The surface covered by this nanobody was a largely helical face of a PIN domain-containing protein from Pyrobaculum. It offered exposed leucines, bordered by charged and polar side chains and by backbone groups available for hydrogen bonding.

Target sequence: MRVVVDASVVVKWAVPEPYSQEARKLRNDHLLGRVKAVAPPCLWLEVASALRKYVIRGVLPNDKALTAAELLYQTEVEIEEVDPRQVLATAVNQS

Starting nanobody: QVQLQESGGGLVQAGGSLRLSCAASGNISSMYEMGWYRQAPGKEREFVAAIVLNDELLYADSVKGRFTISRDNAKNTVYLQMNSLKPEDTAVYYCASGRSKYWGQGTQVTVSS

A model of the two together, with the target as the first chain:
């Protein structure tokens, strides 16, 4: 099953913070190969930006943010052209 | 490339215990998932247990409370401690990694009644 994700979802996969049961289930399903998480080409830049905000706000030490970025990249979220309307809908529903 | 080698299988009586090991070779510093699957004769391969990101442990309902997965990062090895074994646990057990892209050869576990 193919699922479109954005950076706000993906960052929650590696940062130890409160997150929804949906985000945790999606992470585990992707890591186990039950679903294929896909995202537009800008994903990793946006993930880096989100992690930097955590560091600036003092929520996450810089070394942990670097480790999280490497681990998230290695989870193999597939980069593909996605319909921008799907990305916007996902972002709106992630509040 | 990741190569996985299982060991620790064998014959054990029902109610007994067995510990499986999965030694990994190559660079698994990017290990976001390592786990165990099993395939009994005439059945499809099924998920048993996994360690995922942030060291979260996942178990199939059929093994919860009886099996424990663990990892030794220094030895690059994953373990499956199997307690209270039942005949229905008889299967070839496979170690897997990388969204189930890399598999070992398997180790036979046989639980006699």
């Amino acid at each position: 099953m193919r699922v479109v994700v954005d950076a706000s979802v993906v960052v929650k996969w590696a940062v130890p913070e409160p997150y929804s049961q949906e985000a945790r289930k999606l992470r585990n399903d992707h890591l186990l190969g039950r679903v294929k998480a896909v995202a537009p080409p800008c994903l990793w830049l946006e993930v880096a930006s989100a992690l930097r905000k955590y560091v600036i706000r003092g929520v996450l030490p810089n070394d942990k943010a670097l480790t999280a970025a490497e681990l998230l990249y290695q989870t193999e979220v597939e980069i593909e052209e996605v319909d921008p309307r799907q990305v916007l809908a996902t972002a709106v529903n992630q509040s | 490339q990741v190569q996985l080698q299982e060991s620790g299988g064998g014959l054990v009586q029902a109610g007994g215990s067995l510990r499986l090991s999965c030694a990994a070779s190559g660079n698994i510093s990017s290990m976001y998932e390592m786990g165990w699957y099993r395939q009994a004769p005439g059945k499809e391969r099924e998920f048993v247990a996994a360690i995922v990101l942030n060291d979260e442990l996942l178990y199939a309902d059929s093994v919860k409370g009886r099996f424990t997965i663990s990892r030794d990062n220094a030895k690059n090895t994953v373990y499956l401690q199997m307690n209270s074994l039942k005949p229905e646990d008889t299967a070839v057990y496979y170690c897997a990694s990388g969204r189930s892209k890399y598999w070992g050869q398997g180790t036979q576990v046989t639980v006699s009644s």

Residues are numbered sequentially along each chain, without an antibody numbering scheme. All structures and effects on binding described here came from computation, and none was measured.

At the start, the binder's CDR2 lay across target Ala14, Arg24, Arg27, Asn28, Leu31 and Leu32. CDR1 reached target Leu31, Gln74 and Thr75, while CDR3 met His30, Leu31, Val35 and Glu76. Each mutant of the binder was built on, and compared with, the best design so far, called the template.

Ser29Trp made no real difference to predicted binding. The serine in CDR1 had only grazed target Gln74, and the much larger tryptophan found no lasting partner.

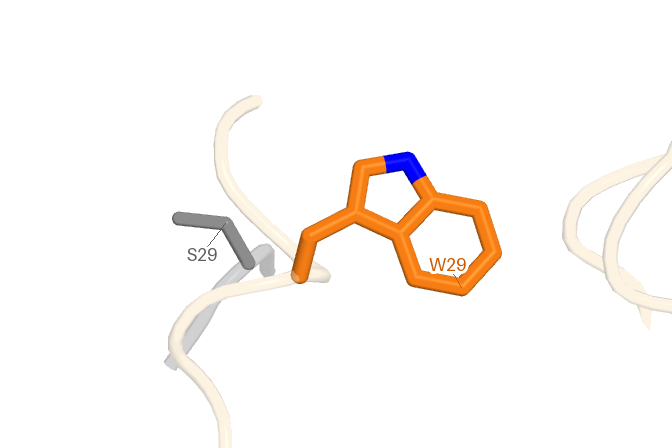
Ser29Trp, with no target residue near enough to draw; close-ups show the old side chain in gray, the new in orange and target residues in blue. The close-ups each come from a single predicted structure, whose polar contacts are dashed; the text counts only contacts that most of the models share.

Glu56Leu was a poorer predicted binder. This CDR2 glutamate had formed salt bridges with target Arg24 and Arg27 and a hydrogen bond to Asn28. Leucine can do neither, which probably explains why the mutant could not be placed reliably on the target.

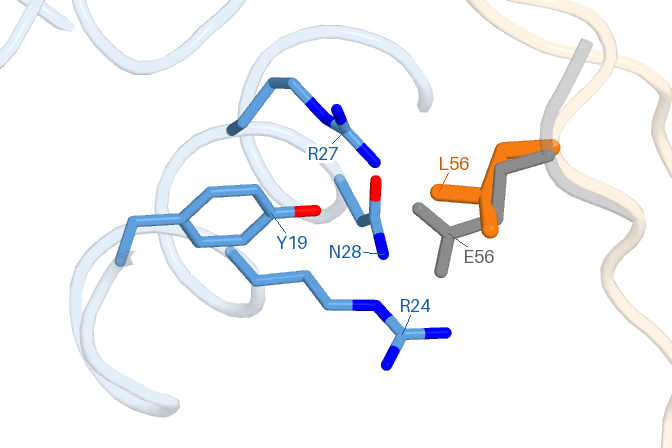
Glu56Leu laid onto the template's pose, near target Tyr19, Arg24, Arg27 and Asn28.

Ser30Asp/Glu33Val, both in CDR1, left predicted binding about level. The binder shifted, and its position 30 traded a faint contact with target Gln74 for faint ones with Thr67 and Leu71. Valine rested on target Leu31 as the glutamate had. The backbone of binder Ser100 gained a hydrogen bond to target Glu76, while binder Arg99 slipped off target Leu31.

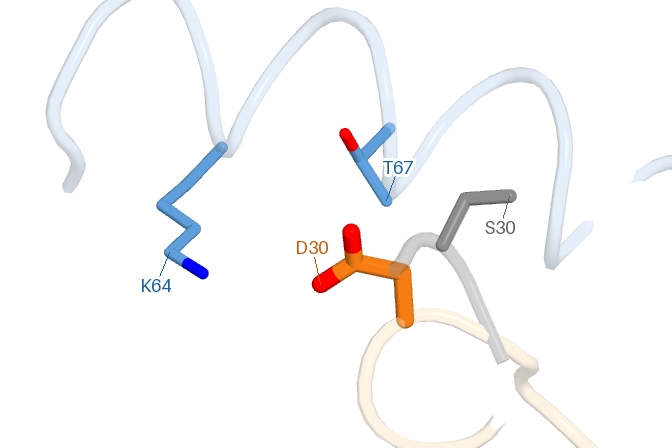
Ser30Asp beside target Lys64 and Thr67, with the old binder laid onto the new pose.

Leu58Phe/Lys101Asn gave a poorer predicted binder, with no dependable binding position. Leu58 in CDR2 had rested against target Asn28 and Leu32, and Lys101 in CDR3 had formed a salt bridge with target Glu76. The bulkier ring, the missing charge or both could have been responsible.

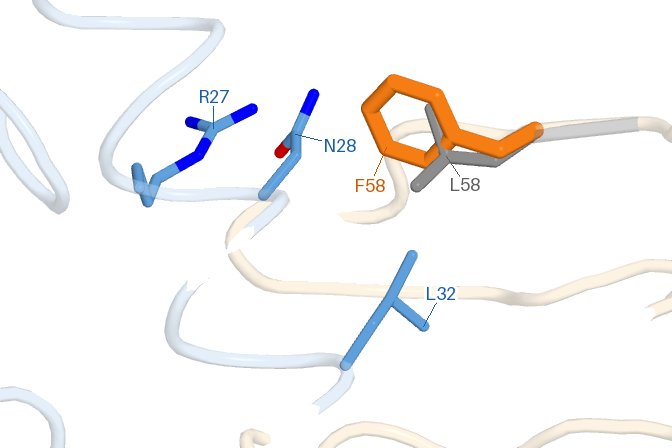
Leu58Phe laid onto the template's pose, near target Arg27, Asn28 and Leu32.

With Asn54Asp/Leu58Gln, predicted binding was essentially unchanged. Asn54 in CDR2 had skimmed target Trp13, Ala14 and Arg27, and the aspartate formed a salt bridge with that arginine. Glutamine exchanged the leucine's packing for a hydrogen bond to target Arg34, and framework Phe47 lost contact with target Leu32. Polar gains may have offset nonpolar losses.

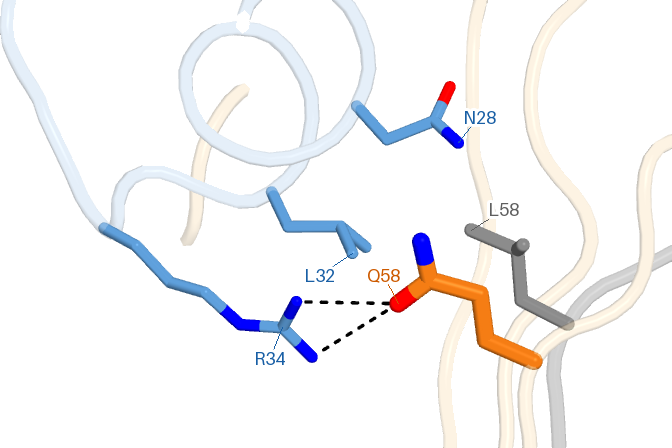
Leu58Gln with target Asn28, Leu32 and Arg34.

Arg99Met produced a poorer predicted binder whose placement was uncertain. The CDR3 arginine had lain against target His30 and Leu31 while hydrogen bonding to the backbone of His30 and Val35. Methionine keeps a long, flexible chain but has no side-chain hydrogen bond donor, suggesting that the arginine's polar tip mattered.

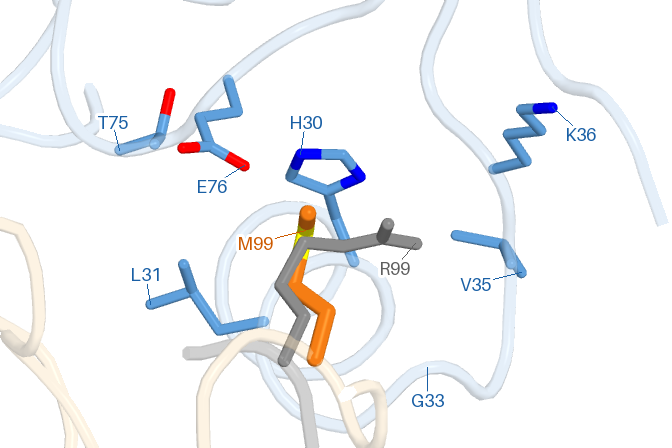
Arg99Met among target His30, Leu31, Gly33, Val35, Lys36, Thr75 and Glu76.

Ser30Asn/Arg99Ile was a poorer predicted binder and had no well-defined pose. Binder Ser30 had made only a glancing contact with target Gln74. Isoleucine cannot supply the arginine's bonds to the target backbone, so it was the likelier cause, although the changes were not separated.

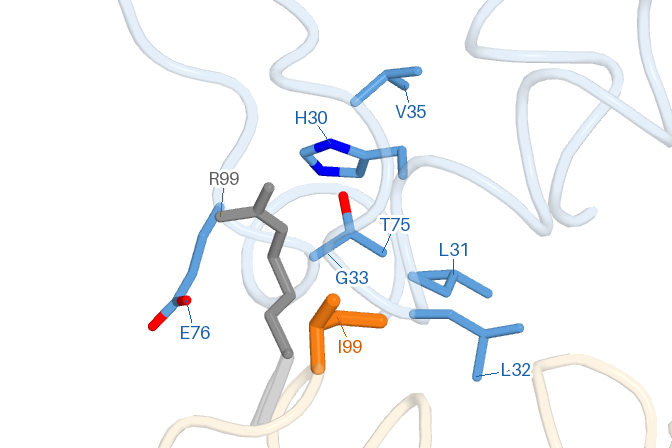
Arg99Ile laid onto the template's pose, near target His30, Leu31, Leu32, Gly33, Val35, Thr75 and Glu76.

Asn54Met/Glu56Met yielded a poorer predicted binder. It gave up the light contacts of Asn54 and the negative charge that Glu56 had presented to target Arg24 and Arg27, and no credible complex emerged. Losing the glutamate alone had already been costly, so this said little about methionine at 54.

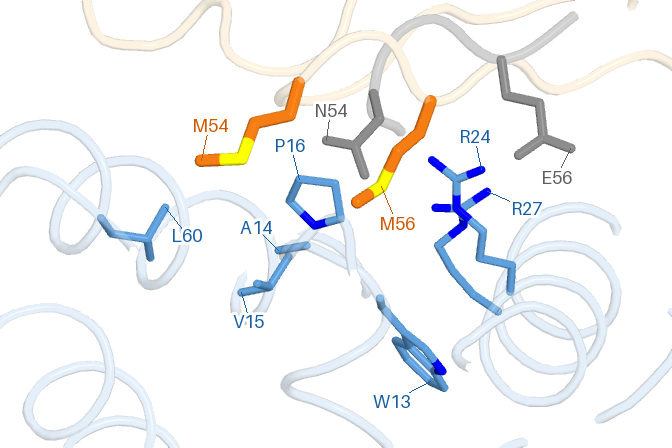
Asn54Met/Glu56Met with target Trp13, Ala14, Val15, Pro16, Arg24, Arg27 and Leu60.

Arg99Thr/Ser100Val, adjacent changes in CDR3, made a poorer predicted binder that could not be positioned with confidence. Ser100 had only brushed target Leu32. Threonine can donate a hydrogen bond, but was probably too short to reach the backbone groups that the arginine had held.

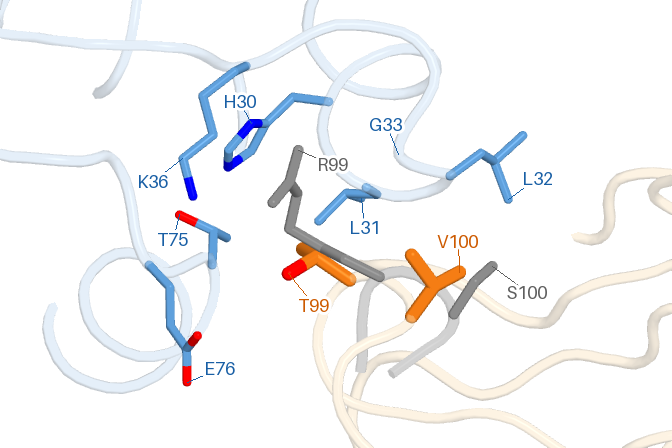
Arg99Thr/Ser100Val with target His30, Leu31, Leu32, Gly33, Lys36, Thr75 and Glu76.

Asn54Leu was a better predicted binder and became the template. Where the asparagine had hovered at the edge of target Trp13, Ala14 and Arg27, leucine settled against Ala14. A nonpolar side chain of similar size probably covered the alanine's methyl group better, without the cost of taking an amide out of water.

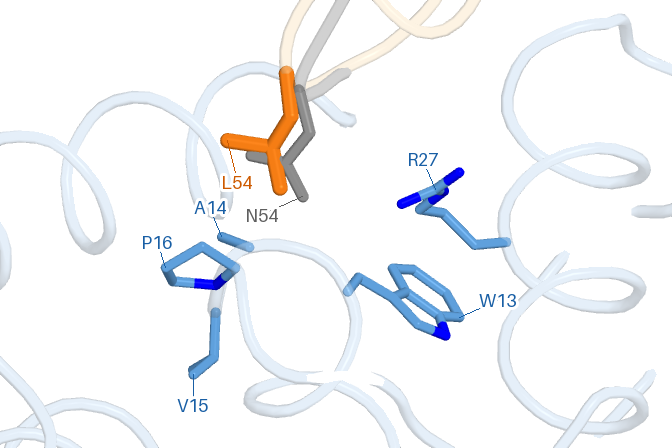
Asn54Leu with target Trp13, Ala14, Val15, Pro16 and Arg27.

Leu58Pro gave a far poorer predicted binder, with no trustworthy pose. In this template the leucine had leaned on target Asn28. Proline has less reach, restricts the backbone and removes its amide hydrogen, so it may have distorted the strand at the end of CDR2.

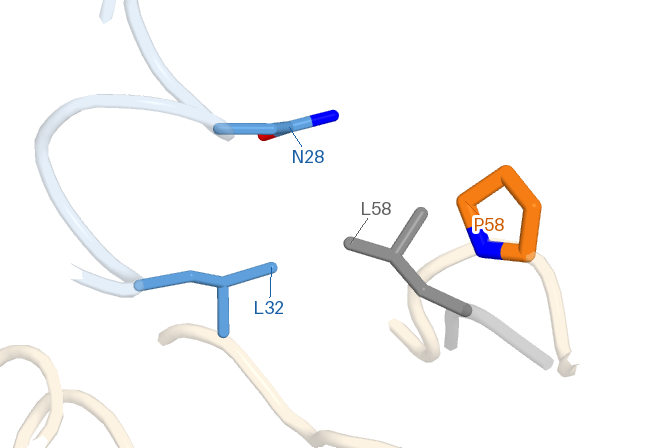
Leu58Pro laid onto the template's pose, near target Asn28 and Leu32.

Tyr32Arg/Leu54Tyr was neither a better nor a poorer predicted binder. Tyr32 in CDR1 had contacted target Leu31, Gln74 and Thr75 and hydrogen bonded to the Gln74 backbone, whereas arginine lay along Leu71 and Gln74 and bonded to the latter. Tyrosine at 54 kept the contact with target Ala14, bonded to its backbone and reached Leu71. Binder Leu53 moved from target Leu71 to Leu31. The rearrangement brought no net gain, and the template stayed.

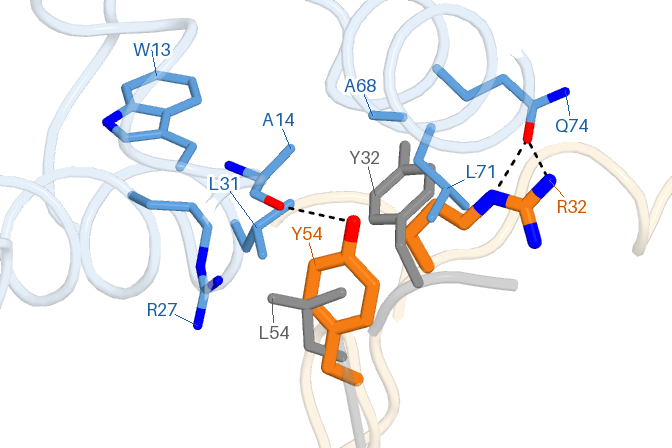
Tyr32Arg/Leu54Tyr with target Trp13, Ala14, Arg27, Leu31, Ala68, Leu71 and Gln74.

Glu33Leu made a better predicted binder and was carried forward. Both side chains rested on target Leu31, but leucine offered it a nonpolar partner in place of a charged one. Valine had brought no gain here, perhaps because it was shorter or came with Ser30Asp. Elsewhere, the Leu53 backbone bonded to target Arg27, Leu54 reached Pro16, and Glu56 bonded to Asn28. Binder Leu53 left target Thr75, and Arg99 and Ser100 lost hydrogen bonds to target His30 and Leu32, respectively.

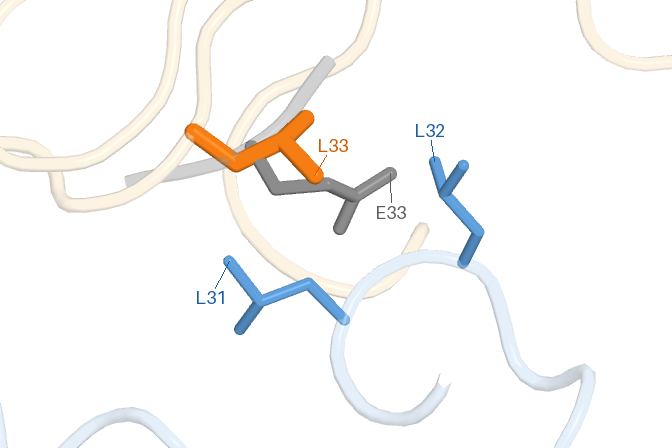
Glu33Leu with target Leu31 and Leu32.

Ser29Phe/Gly98Met was a better predicted binder, and both changes entered the template. Neither original residue had kept a steady hold on the target. Phenylalanine now lay against target Thr67 and Glu70, and methionine in CDR3 against Leu31. Binder Leu53 picked up target Trp13, while Tyr32 withdrew from Leu31 and Thr75. Extra buried surface was a plausible cause, but neither change could be credited alone, and tryptophan at 29 had earlier done nothing.

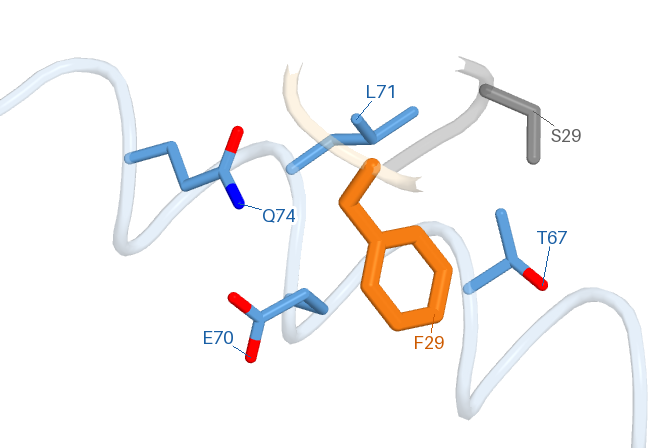
Ser29Phe with target Thr67, Glu70, Leu71 and Gln74, the old binder laid onto the new pose.

Met31Leu left predicted binding much as it was and was not kept. The CDR1 methionine had no consistent target partner. The leucine hydrogen bonded to target Gln74 through its backbone, an interaction that does not specifically require a leucine side chain.

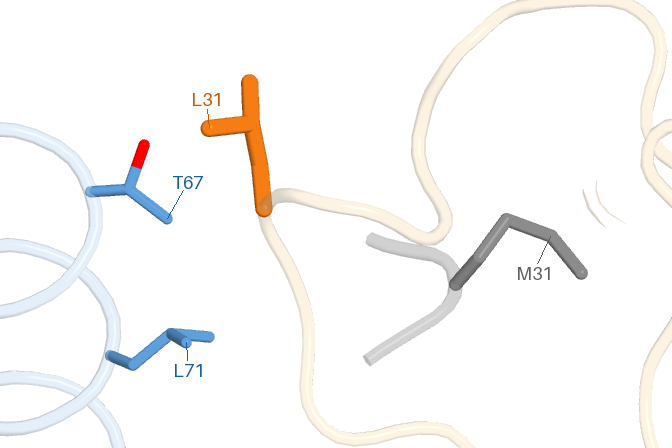
Met31Leu near target Thr67 and Leu71, with the old binder laid onto the new pose.

Glu56Leu/Arg99Phe was a far poorer predicted binder, and its placement was unresolved. Glu56 had been paired with target Arg27 and Asn28, while Arg99 had bonded to the His30 backbone and touched Leu31 and Glu76. The added nonpolar contacts in this template apparently could not compensate for losing both polar anchors.

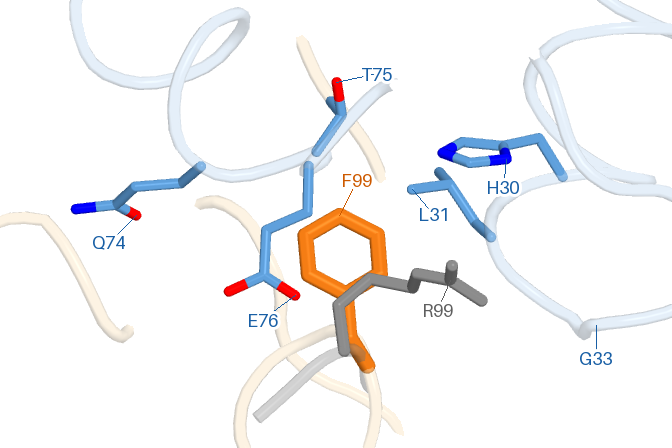
Arg99Phe with target His30, Leu31, Gly33, Gln74, Thr75 and Glu76.

Leu58Ser/Arg99Tyr resulted in a far poorer predicted binder with no convincing pose. Serine was probably too small to replace the leucine against target Asn28 and Leu32. Tyrosine carries a hydroxyl but lacks the charge and flexibility of the arginine that had reached the target's His30 backbone. How the loss divided between them was unknown.

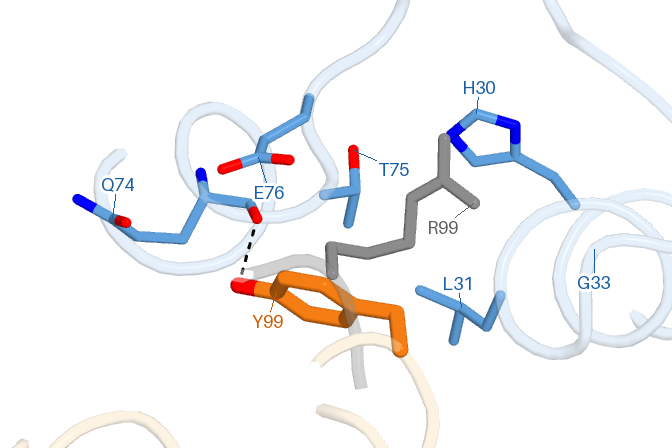
Arg99Tyr with target His30, Leu31, Gly33, Gln74, Thr75 and Glu76.

Met31Leu/Leu53Gly gave a better predicted binder and became the template. Leucine at 31 made only light contact with target Gln74, where methionine had made no steady one. Leu53 in CDR2 had touched target Trp13, Ala14, Arg27, Leu71, Leu72 and Thr75, with a backbone hydrogen bond to Arg27, whereas glycine merely grazed Trp13, Arg27 and Leu71. The binder's Ser30 backbone gained a bond to target Gln74 and Tyr32 reached Thr67 and Glu70, while Leu54 left Ala14, Val15 and Pro16. The contacts alone did not explain the gain. Since Met31Leu by itself had been neutral, the glycine was implicated, perhaps by letting the loops reseat.

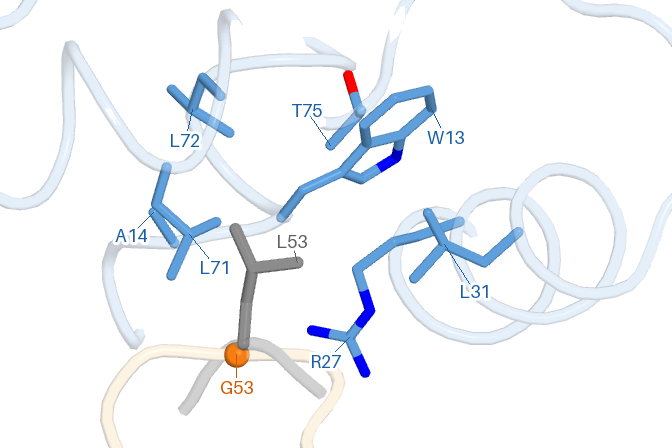
Leu53Gly with target Trp13, Ala14, Arg27, Leu31, Leu71, Leu72 and Thr75.

That mutant was the best overall, carrying Ser29Phe/Met31Leu/Glu33Leu/Leu53Gly/Asn54Leu/Gly98Met. It was a far better predicted binder than the starting nanobody, although its interface was modelled with only moderate confidence.

Final nanobody: QVQLQESGGGLVQAGGSLRLSCAASGNIFSLYLMGWYRQAPGKEREFVAAIVGLDELLYADSVKGRFTISRDNAKNTVYLQMNSLKPEDTAVYYCASMRSKYWGQGTQVTVSS

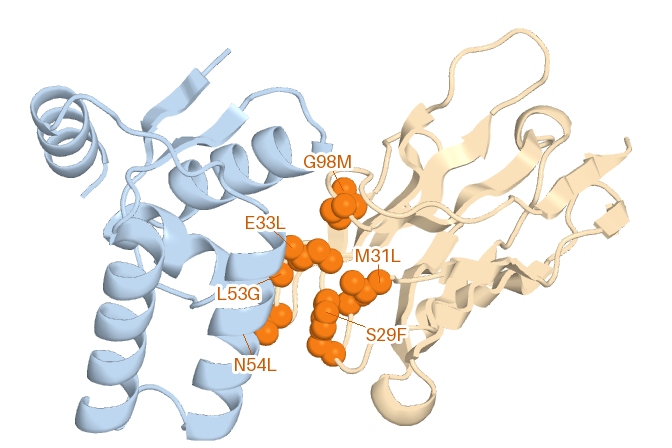
The final complex, with the target in pale blue, the binder in pale orange and the changed side chains as orange spheres.

For this target, the predictions favored nonpolar coverage held between polar anchors. One anchor was a carboxylate at binder position 56, facing target Arg24 and Arg27. The other was arginine at 99, bonding to the target backbone at His30 and resting against His30 and Leu31. Every mutant that replaced either was a poorer predicted binder.

Between them, leucine was favored at binder positions 33 and 54, which ended up against target Leu71, Gln74 and Thr75 and against Thr67, Ala68 and Leu71, respectively. Binder Tyr32 covered target Thr67, Glu70 and Leu71, Val52 and Met98 met target Leu31, and Phe47 met Leu32. The backbones of binder positions 30 and 32 bonded to target Gln74. Glycine was favored at 53, at least alongside Met31Leu, whereas Phe29 had no clear contact in the final model. Leucine suited position 58 beside target Asn28, with glutamine tolerated in a double mutant. The predictions argued against proline at 58, against stripping the charge from either anchor, and against assuming that a larger side chain or an extra contact must help.